Nanobody mutations against a dihydroneopterin aldolase/epimerase domain

A helical valine, ringed by the binder's hydrophobic side chains, marked the centre of this site. The target was a dihydroneopterin aldolase/epimerase domain-containing protein from Alphaproteobacteria, and the binder was a nanobody. All structures and outcomes here were computed predictions of the interface, not measurements.

Target sequence: MQPLARPLPHPLPDAQPRDAGQVVLVVRDLVVTTLIGIYDYEYVKPQRLRLNLELALTADTDRPWTHADLVATASQIVTEGHTNLLECLAERLATALLSDGRAAMALIRLEKLDAFAECEAVGVEIVRAA

Starting nanobody: QVQLQESGGGLVQAGGSLRLSCATSTHLSDFRAVAWFRQAPGKEREFVAVLAIRDGITDYANSVKNRFTISRDNAKNTVYLQMNSLKPEDTAVYYCAALPRGPSPGYTYKSLNWGQGTQVTVSS

The predicted pose of the binder on its target:
Amino acid sequence: MQPLARPLPHPLPDAQPRDAGQVVLVVRDLVVTTLIGIYDYEYVKPQRLRLNLELALTADTDRPWTHADLVATASQIVTEGHTNLLECLAERLATALLSDGRAAMALIRLEKLDAFAECEAVGVEIVRAA
Amino acid sequence: QVQLQESGGGLVQAGGSLRLSCATSTHLSDFRAVAWFRQAPGKEREFVAVLAIRDGITDYANSVKNRFTISRDNAKNTVYLQMNSLKPEDTAVYYCAALPRGPSPGYTYKSLNWGQGTQVTVSS
Repeated sequence: MQPLARPLPHPLPDAQPRDAGQVVLVVRDLVVTTLIGIYDYEYVKPQRLRLNLELALTADTDRPWTHADLVATASQIVTEGHTNLLECLAERLATALLSDGRAAMALIRLEKLDAFAECEAVGVEIVRAA
Repeated sequence: QVQLQESGGGLVQAGGSLRLSCATSTHLSDFRAVAWFRQAPGKEREFVAVLAIRDGITDYANSVKNRFTISRDNAKNTVYLQMNSLKPEDTAVYYCAALPRGPSPGYTYKSLNWGQGTQVTVSS
């Protein structure tokens, strides 16, 4: 397992979706403020969450994802209310982004920027297929 | 049903101090946390400070760290916000809010018990 580092462009894993389209929408370092964590103070104190998203688009959809739609949708989901665990939030994002067939795969990295003074960030990364 | 009443606001010169009080209608142990928020005109309500009731953890917005202190008096069912080294940008209505017991999936600030607010004005 590689350590968390500054995001670099890297392709989503190829799982034979070449015919689904090769366009990957990329959102890098989207920072939002949200309620995340299990401690009582985390229910009321907003924390900075950094998102890195890659969304492999399905070809020939009536209304394809755009960067604006992706940023707006991801921001709404991660800020709509408190979440206990980053893994759960990442799964909610994946479900929302993949549910209507407009994307074949998603890479989602979520990082808390305020959790430890010793590190820039701690977080999770998932890759999901529709 | 639970009532929160803020007091102690007023006009103070920059560099001065104020202590806000938040009196609750029930024991403080009925809450998971008590927090202070503030709202300046034309701006969104923002977090200031929180006291987690069971474990005593306190935390603060970066803009007020080392100048504001949250504390409590259990006998009086009251939470305090001591505000030192006040700046004009601290001018706002300050609200007390309490996080109730029980899990709340999808919790938002609408789920807090809110007070009515007290005005703090810091003059230069």

Numbering runs sequentially along each chain, with no antibody scheme. The valine, target Val44, met binder Ala35, Phe47, Val50, Tyr109 and Leu112. Beside it, target Tyr43 met binder Arg32, Leu99 and Tyr107, while Arg32 and Asp59 formed salt bridges to target Asp40 and Lys45, respectively. Every mutation below was in the binder, and each design was built on and compared with the reference, the best design up to that point.

1. Model output for Arg32Trp + Asp59Tyr + Tyr107Lys indicated severely impaired binding. No reliable pose emerged. The mutations removed the charges behind the salt bridges and the ring lying against target Tyr43 and His82, but their separate costs could not be distinguished.

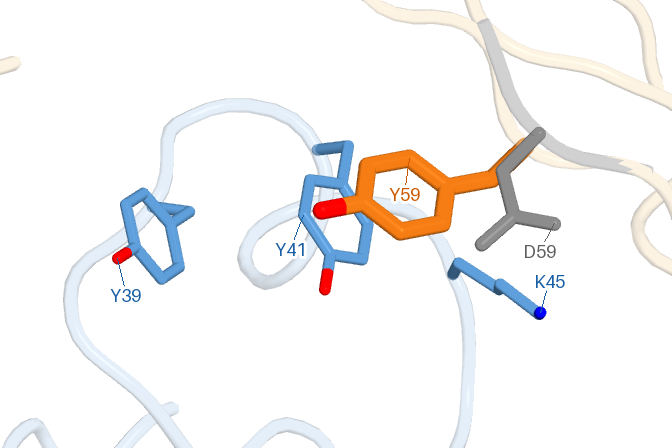
Asp59Tyr, laid onto the reference pose near target Tyr39, Tyr41 and Lys45, with the old side chain gray, the new one orange and target residues blue. These views use one predicted model apiece and draw its polar contacts as dashes; some don't hold up in repeat predictions, and the text doesn't count them.

2. In silico, the affinity of Ala33Val + Leu112Ile was about level with the reference. In CDR1, Val33 reached target Asp40 and Val44, where alanine had only grazed Asp40. In CDR3, Ile112 drew back from Val44, and binder Tyr109 lost its hold on that residue, while Tyr107 lost its backbone hydrogen bond to target His82. Gains and losses may have cancelled, and neither mutation was kept.

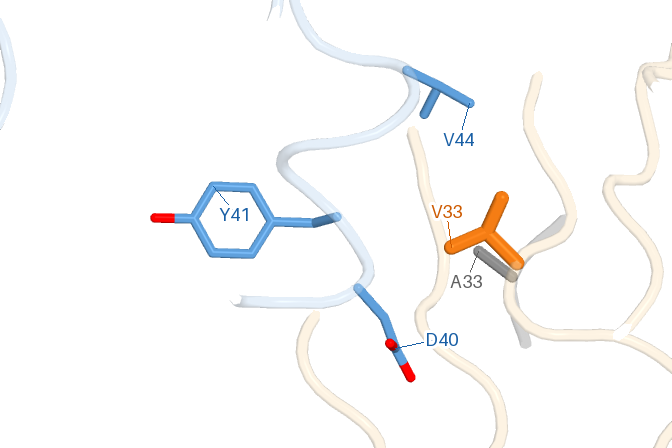
Ala33Val beside target Asp40, Tyr41 and Val44.

3. Val50Tyr was predicted to perform far worse than the reference. This CDR2 valine had fitted against target Tyr41 and Val44, and with tyrosine there the complex could not be placed with confidence. The space was probably too tight for a large ring.

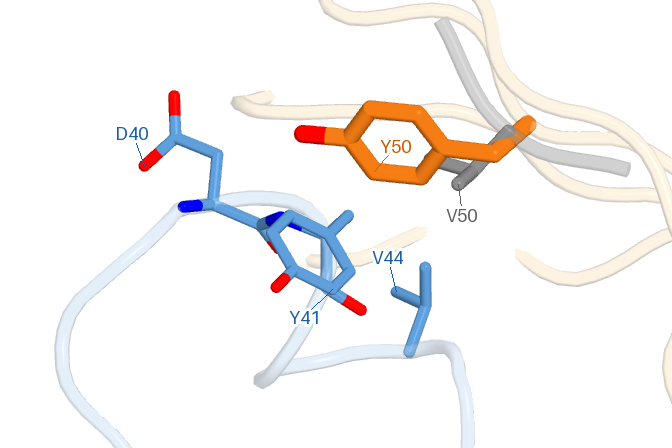
Val50Tyr beside target Asp40, Tyr41 and Val44.

4. With Leu99Met + Thr108His, both in CDR3, the modelled hold on the target was weaker. Met99 still met target Tyr43, and His108, like the threonine, only brushed the region of target Glu80 and Gly81. The pose shifted, however: binder Tyr109 lost target Leu35 and its hydrogen bond to Val44, and binder Asp55 approached the like-charged target Asp40. Those changes plausibly outweighed new contacts from binder Ala33 and Phe37.

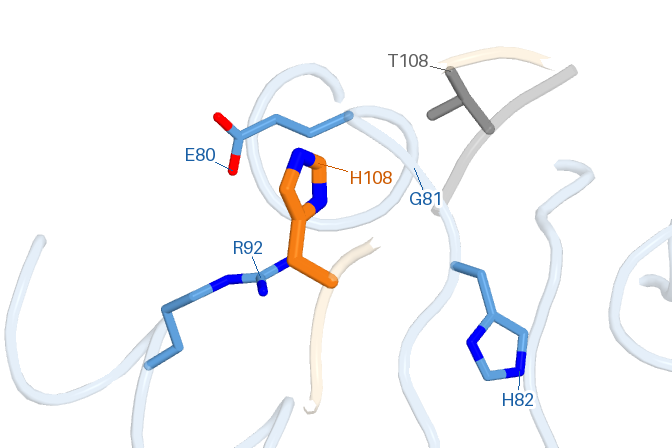
Thr108His near target Glu80, Gly81, His82 and Arg92, with the old binder laid onto the new pose.

5. Tyr109Leu was computed to stabilize the complex. Leucine kept this CDR3 position in contact with target Leu35 and Val44 but gave up the hydrogen bond to the Val44 backbone. Meanwhile binder Tyr107 gained one to the backbone of target Tyr43. A smaller aliphatic side chain seemed to suit this nonpolar patch and let its neighbour settle. This design became the reference.

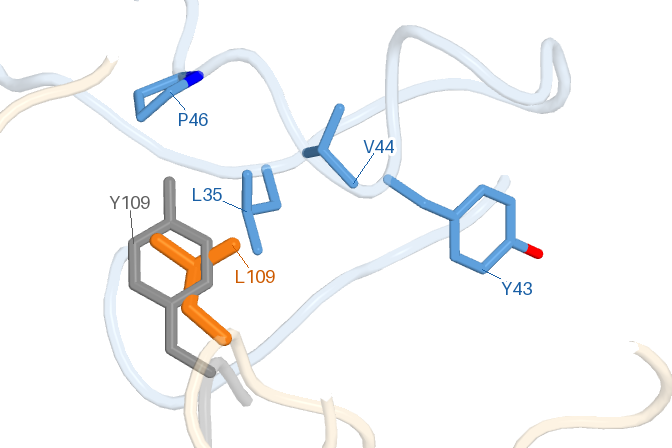
Tyr109Leu among target Leu35, Tyr43, Val44 and Pro46.

6. Modelling of Asp59Trp + Tyr107Phe showed impaired binding. In CDR2, Trp59 lay against target Tyr41 and Lys45 but could not form the salt bridge. Phe107 retained target Tyr43 and His82, yet lost Leu35 and the hydrogen bond to the Tyr43 backbone, presumably for want of a hydroxyl. Either polar loss could have mattered.

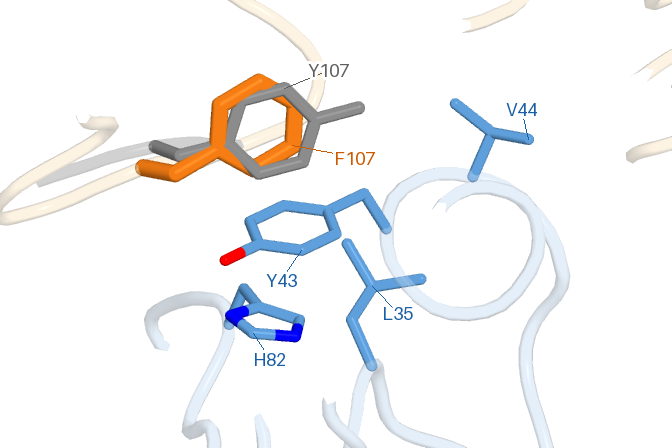
Tyr107Phe among target Leu35, Tyr43, Val44 and His82.

7. The predicted affinity of Pro103Arg + Leu112Tyr fell far below the reference. Arg103, in CDR3, found no lasting partner, where proline had skimmed target Tyr43. Tyr112 traded contact with target Val44 for a hydrogen bond to the Tyr43 backbone, while binder Tyr107 lost its own bond there and its packing against Leu35 and His82. The new ring may have displaced Tyr107, though losing the proline could also have reshaped the loop.

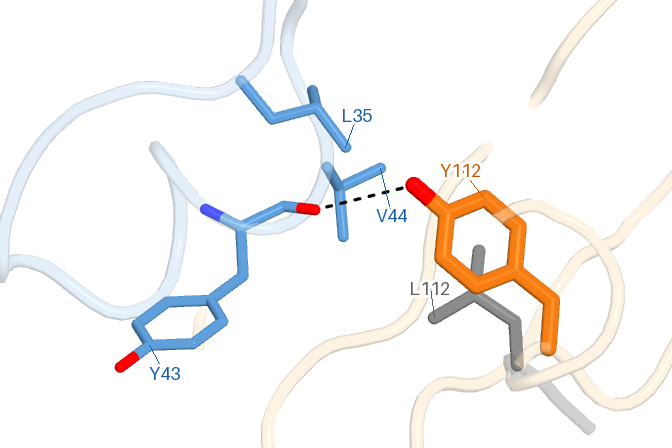
Leu112Tyr near target Leu35, Tyr43 and Val44.

8. Thr108Ile performed far worse than the reference in the model. Threonine had sat lightly by target Glu80 and Gly81, whereas isoleucine lay against Tyr43. Binder Tyr107 lost both its packing and its hydrogen bond with that residue, along with target Leu35. The added hydrophobic contact apparently came at the expense of a more valuable one.

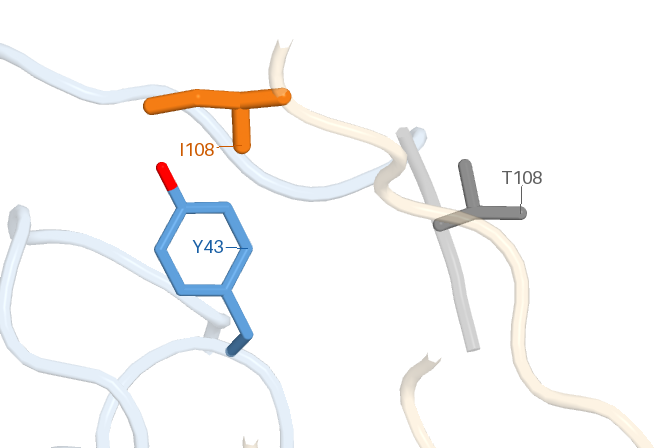
Thr108Ile beside target Tyr43, with the old binder laid onto the new pose.

9. With Asp59Trp + Tyr107Phe + Thr108Leu, the expected hold on the target was much weaker. No dependable pose was found. The first two mutations had been less damaging on their own in design 6, so Leu108 appeared to add to the harm, as fitted the other enlargements of Thr108.

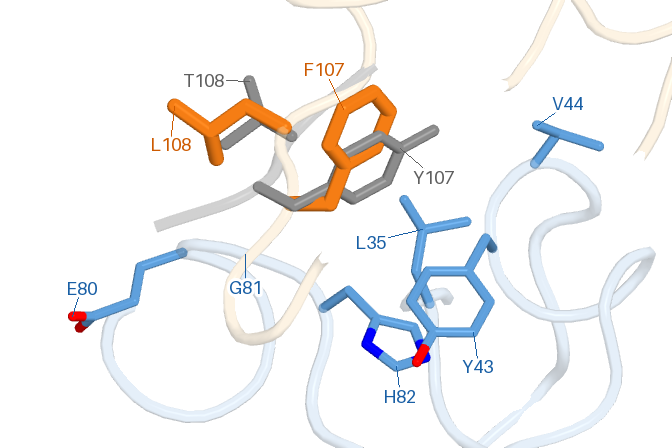
Tyr107Phe + Thr108Leu near target Leu35, Tyr43, Val44, Glu80, Gly81 and His82.

10. Arg32Met + Leu99Met + Tyr107His left the predicted stability of the complex about unchanged. In CDR1, Met32 stayed against target Asp40 and Tyr43 without the salt bridge, and Met99 extended from Tyr43 to Val44. His107 reproduced the tyrosine's contacts, including the hydrogen bond to the Tyr43 backbone, suggesting that another ring with a donor could serve. The Asp40 salt bridge was dispensable in this combination, but the reference stood.

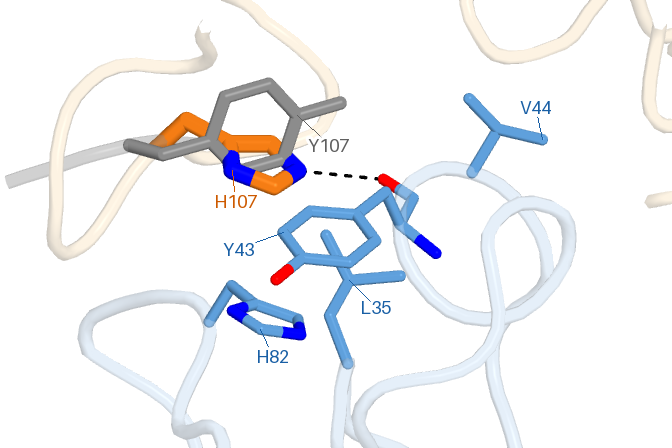
Tyr107His among target Leu35, Tyr43, Val44 and His82.

11. Model output for Asp59Asn + Leu109Tyr pointed to impaired binding. Asn59 touched target Tyr41 and replaced the Lys45 salt bridge with a neutral hydrogen bond. The restored Tyr109 no longer held target Leu35 or Val44, and binder Tyr107 came away from Leu35 and Tyr43. This agreed with the preference for leucine in design 5, leaving the cost of Asn59 uncertain.

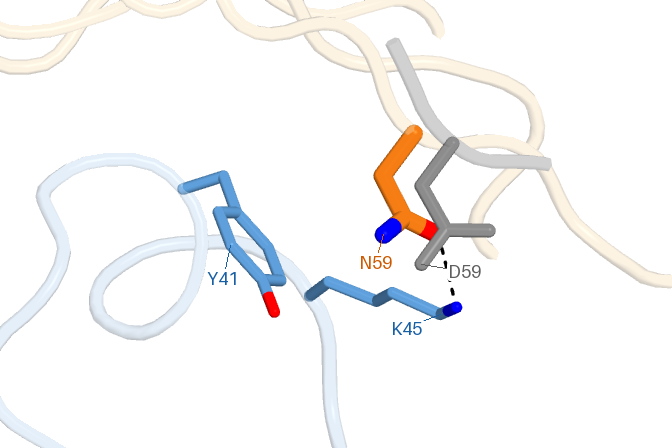
Asp59Asn beside target Tyr41 and Lys45.

12. In silico, the affinity of Gly102Arg + Leu109Gln declined. Arg102 gave a previously unengaged CDR3 position a hydrogen bond to target Tyr43. Gln109 kept target Leu35 but exchanged nonpolar contact with Val44 for a bond to its backbone. Binder Leu112 also left Val44, and Arg32 left Tyr43. The new hydrogen bonds seemingly did not repay the lost packing.

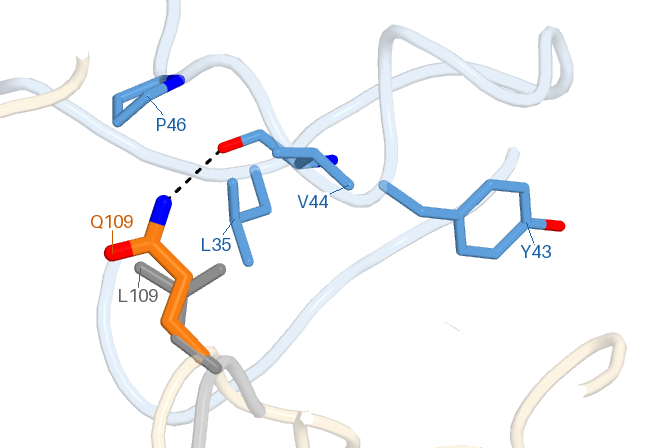
Leu109Gln among target Leu35, Tyr43, Val44 and Pro46.

13. Gly102Asn + Ser111His was predicted to perform better than the reference. Neither CDR3 position touched the target consistently before or after, so contacts did not explain the gain. An effect on loop shape was possible. Both mutations were carried into the new reference.

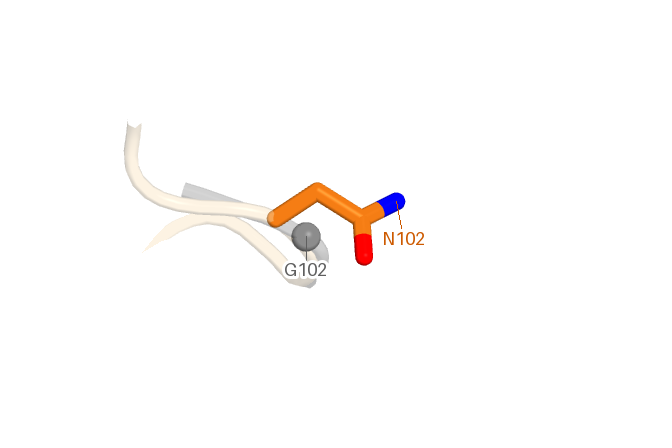
Gly102Asn, with no target residue close enough to draw.

14. With Asp30Asn + Val34Met + Pro100Gly, the modelled hold on the target was essentially the same. These positions, the first two in CDR1 and the last in CDR3, made no sustained target contact in either form. Binder Arg32 slipped off target Tyr43 with no evident net cost. The reference was retained.

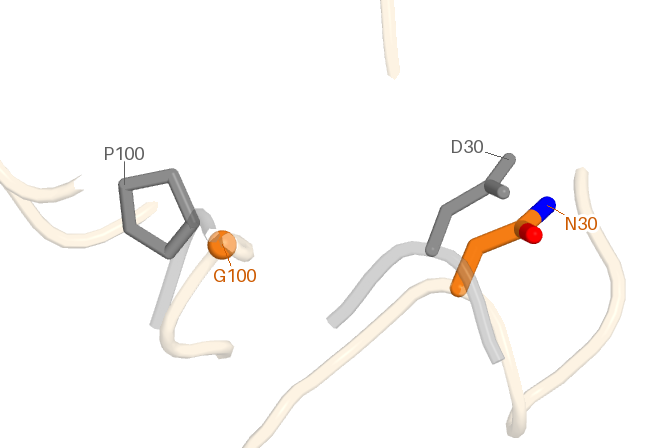
Asp30Asn + Pro100Gly, with no target residue close enough to draw.

15. Asp30Asn + Pro100Gly + Ser104Pro was computed to stabilize the complex. Again, none of the positions engaged the target directly. Relative to design 14, this design kept Val34 and placed a proline at CDR3 position 104, which may have stiffened the loop favorably, although no design isolated that effect. All three mutations entered the reference.

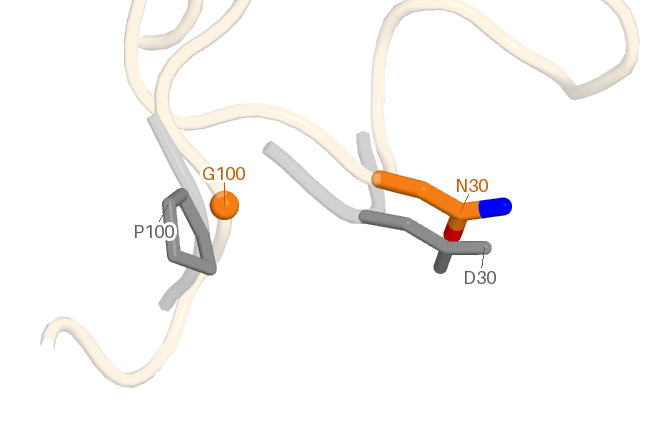
Asp30Asn + Pro100Gly, with no target residue within drawing range.

16. Modelling of Tyr107Arg indicated severely impaired binding. Arginine kept target Tyr43 and His82, including the backbone pairing with His82, and added a hydrogen bond to target Asn84. It lost Leu35 and the bond to the Tyr43 backbone. A flexible, charged chain was apparently a poor substitute for a ring that both packed and donated a hydrogen bond.

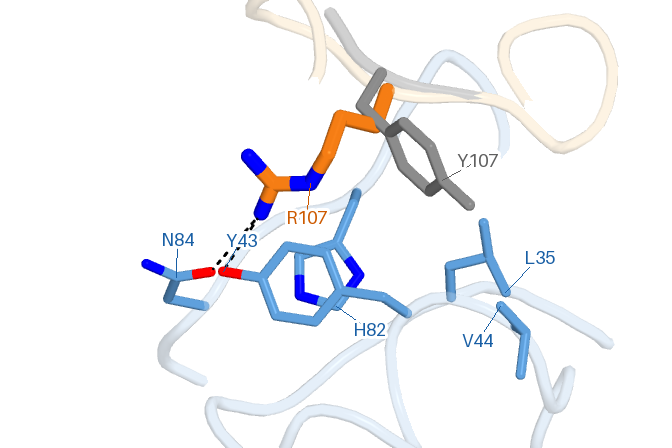
Tyr107Arg among target Leu35, Tyr43, Val44, His82 and Asn84.

Design 15 was the best overall, carrying Asp30Asn + Pro100Gly + Gly102Asn + Ser104Pro + Tyr109Leu + Ser111His. Its predicted binding was far better than that of the starting nanobody, and its interface was modelled with confidence.

Final nanobody: QVQLQESGGGLVQAGGSLRLSCATSTHLSNFRAVAWFRQAPGKEREFVAVLAIRDGITDYANSVKNRFTISRDNAKNTVYLQMNSLKPEDTAVYYCAALGRNPPPGYTLKHLNWGQGTQVTVSS

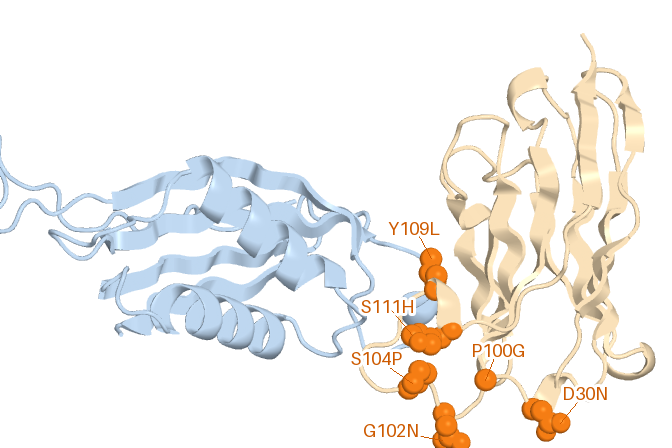
The whole final complex, with the target pale blue, the binder pale orange and side chains that differ from the start as orange spheres.

The predictions favored a close nonpolar fit around target Val44, supplied by binder Ala35, Phe37, Phe47, Val50, Leu109 and Leu112. Leucine suited position 109, bridging target Leu35 and Val44. Along target Tyr43 they favored a ring with a hydrogen-bond donor at binder position 107, tyrosine or possibly histidine, with its backbone paired to target His82 and Leu99 alongside. Binder Asp59 opposite target Lys45 looked worth keeping, although it was never changed alone, while Arg32 appeared more replaceable. Further gains came from combinations of loop mutations that did not touch the target.

The predictions disfavored tyrosine at binder position 50, side chains larger than threonine at 108 and arginine at 107. Less certainly, they also disfavored tyrosine at 112 and glutamine at 109. Above all, they argued against adding contacts that pulled binder Tyr107 away from target Leu35 and Tyr43.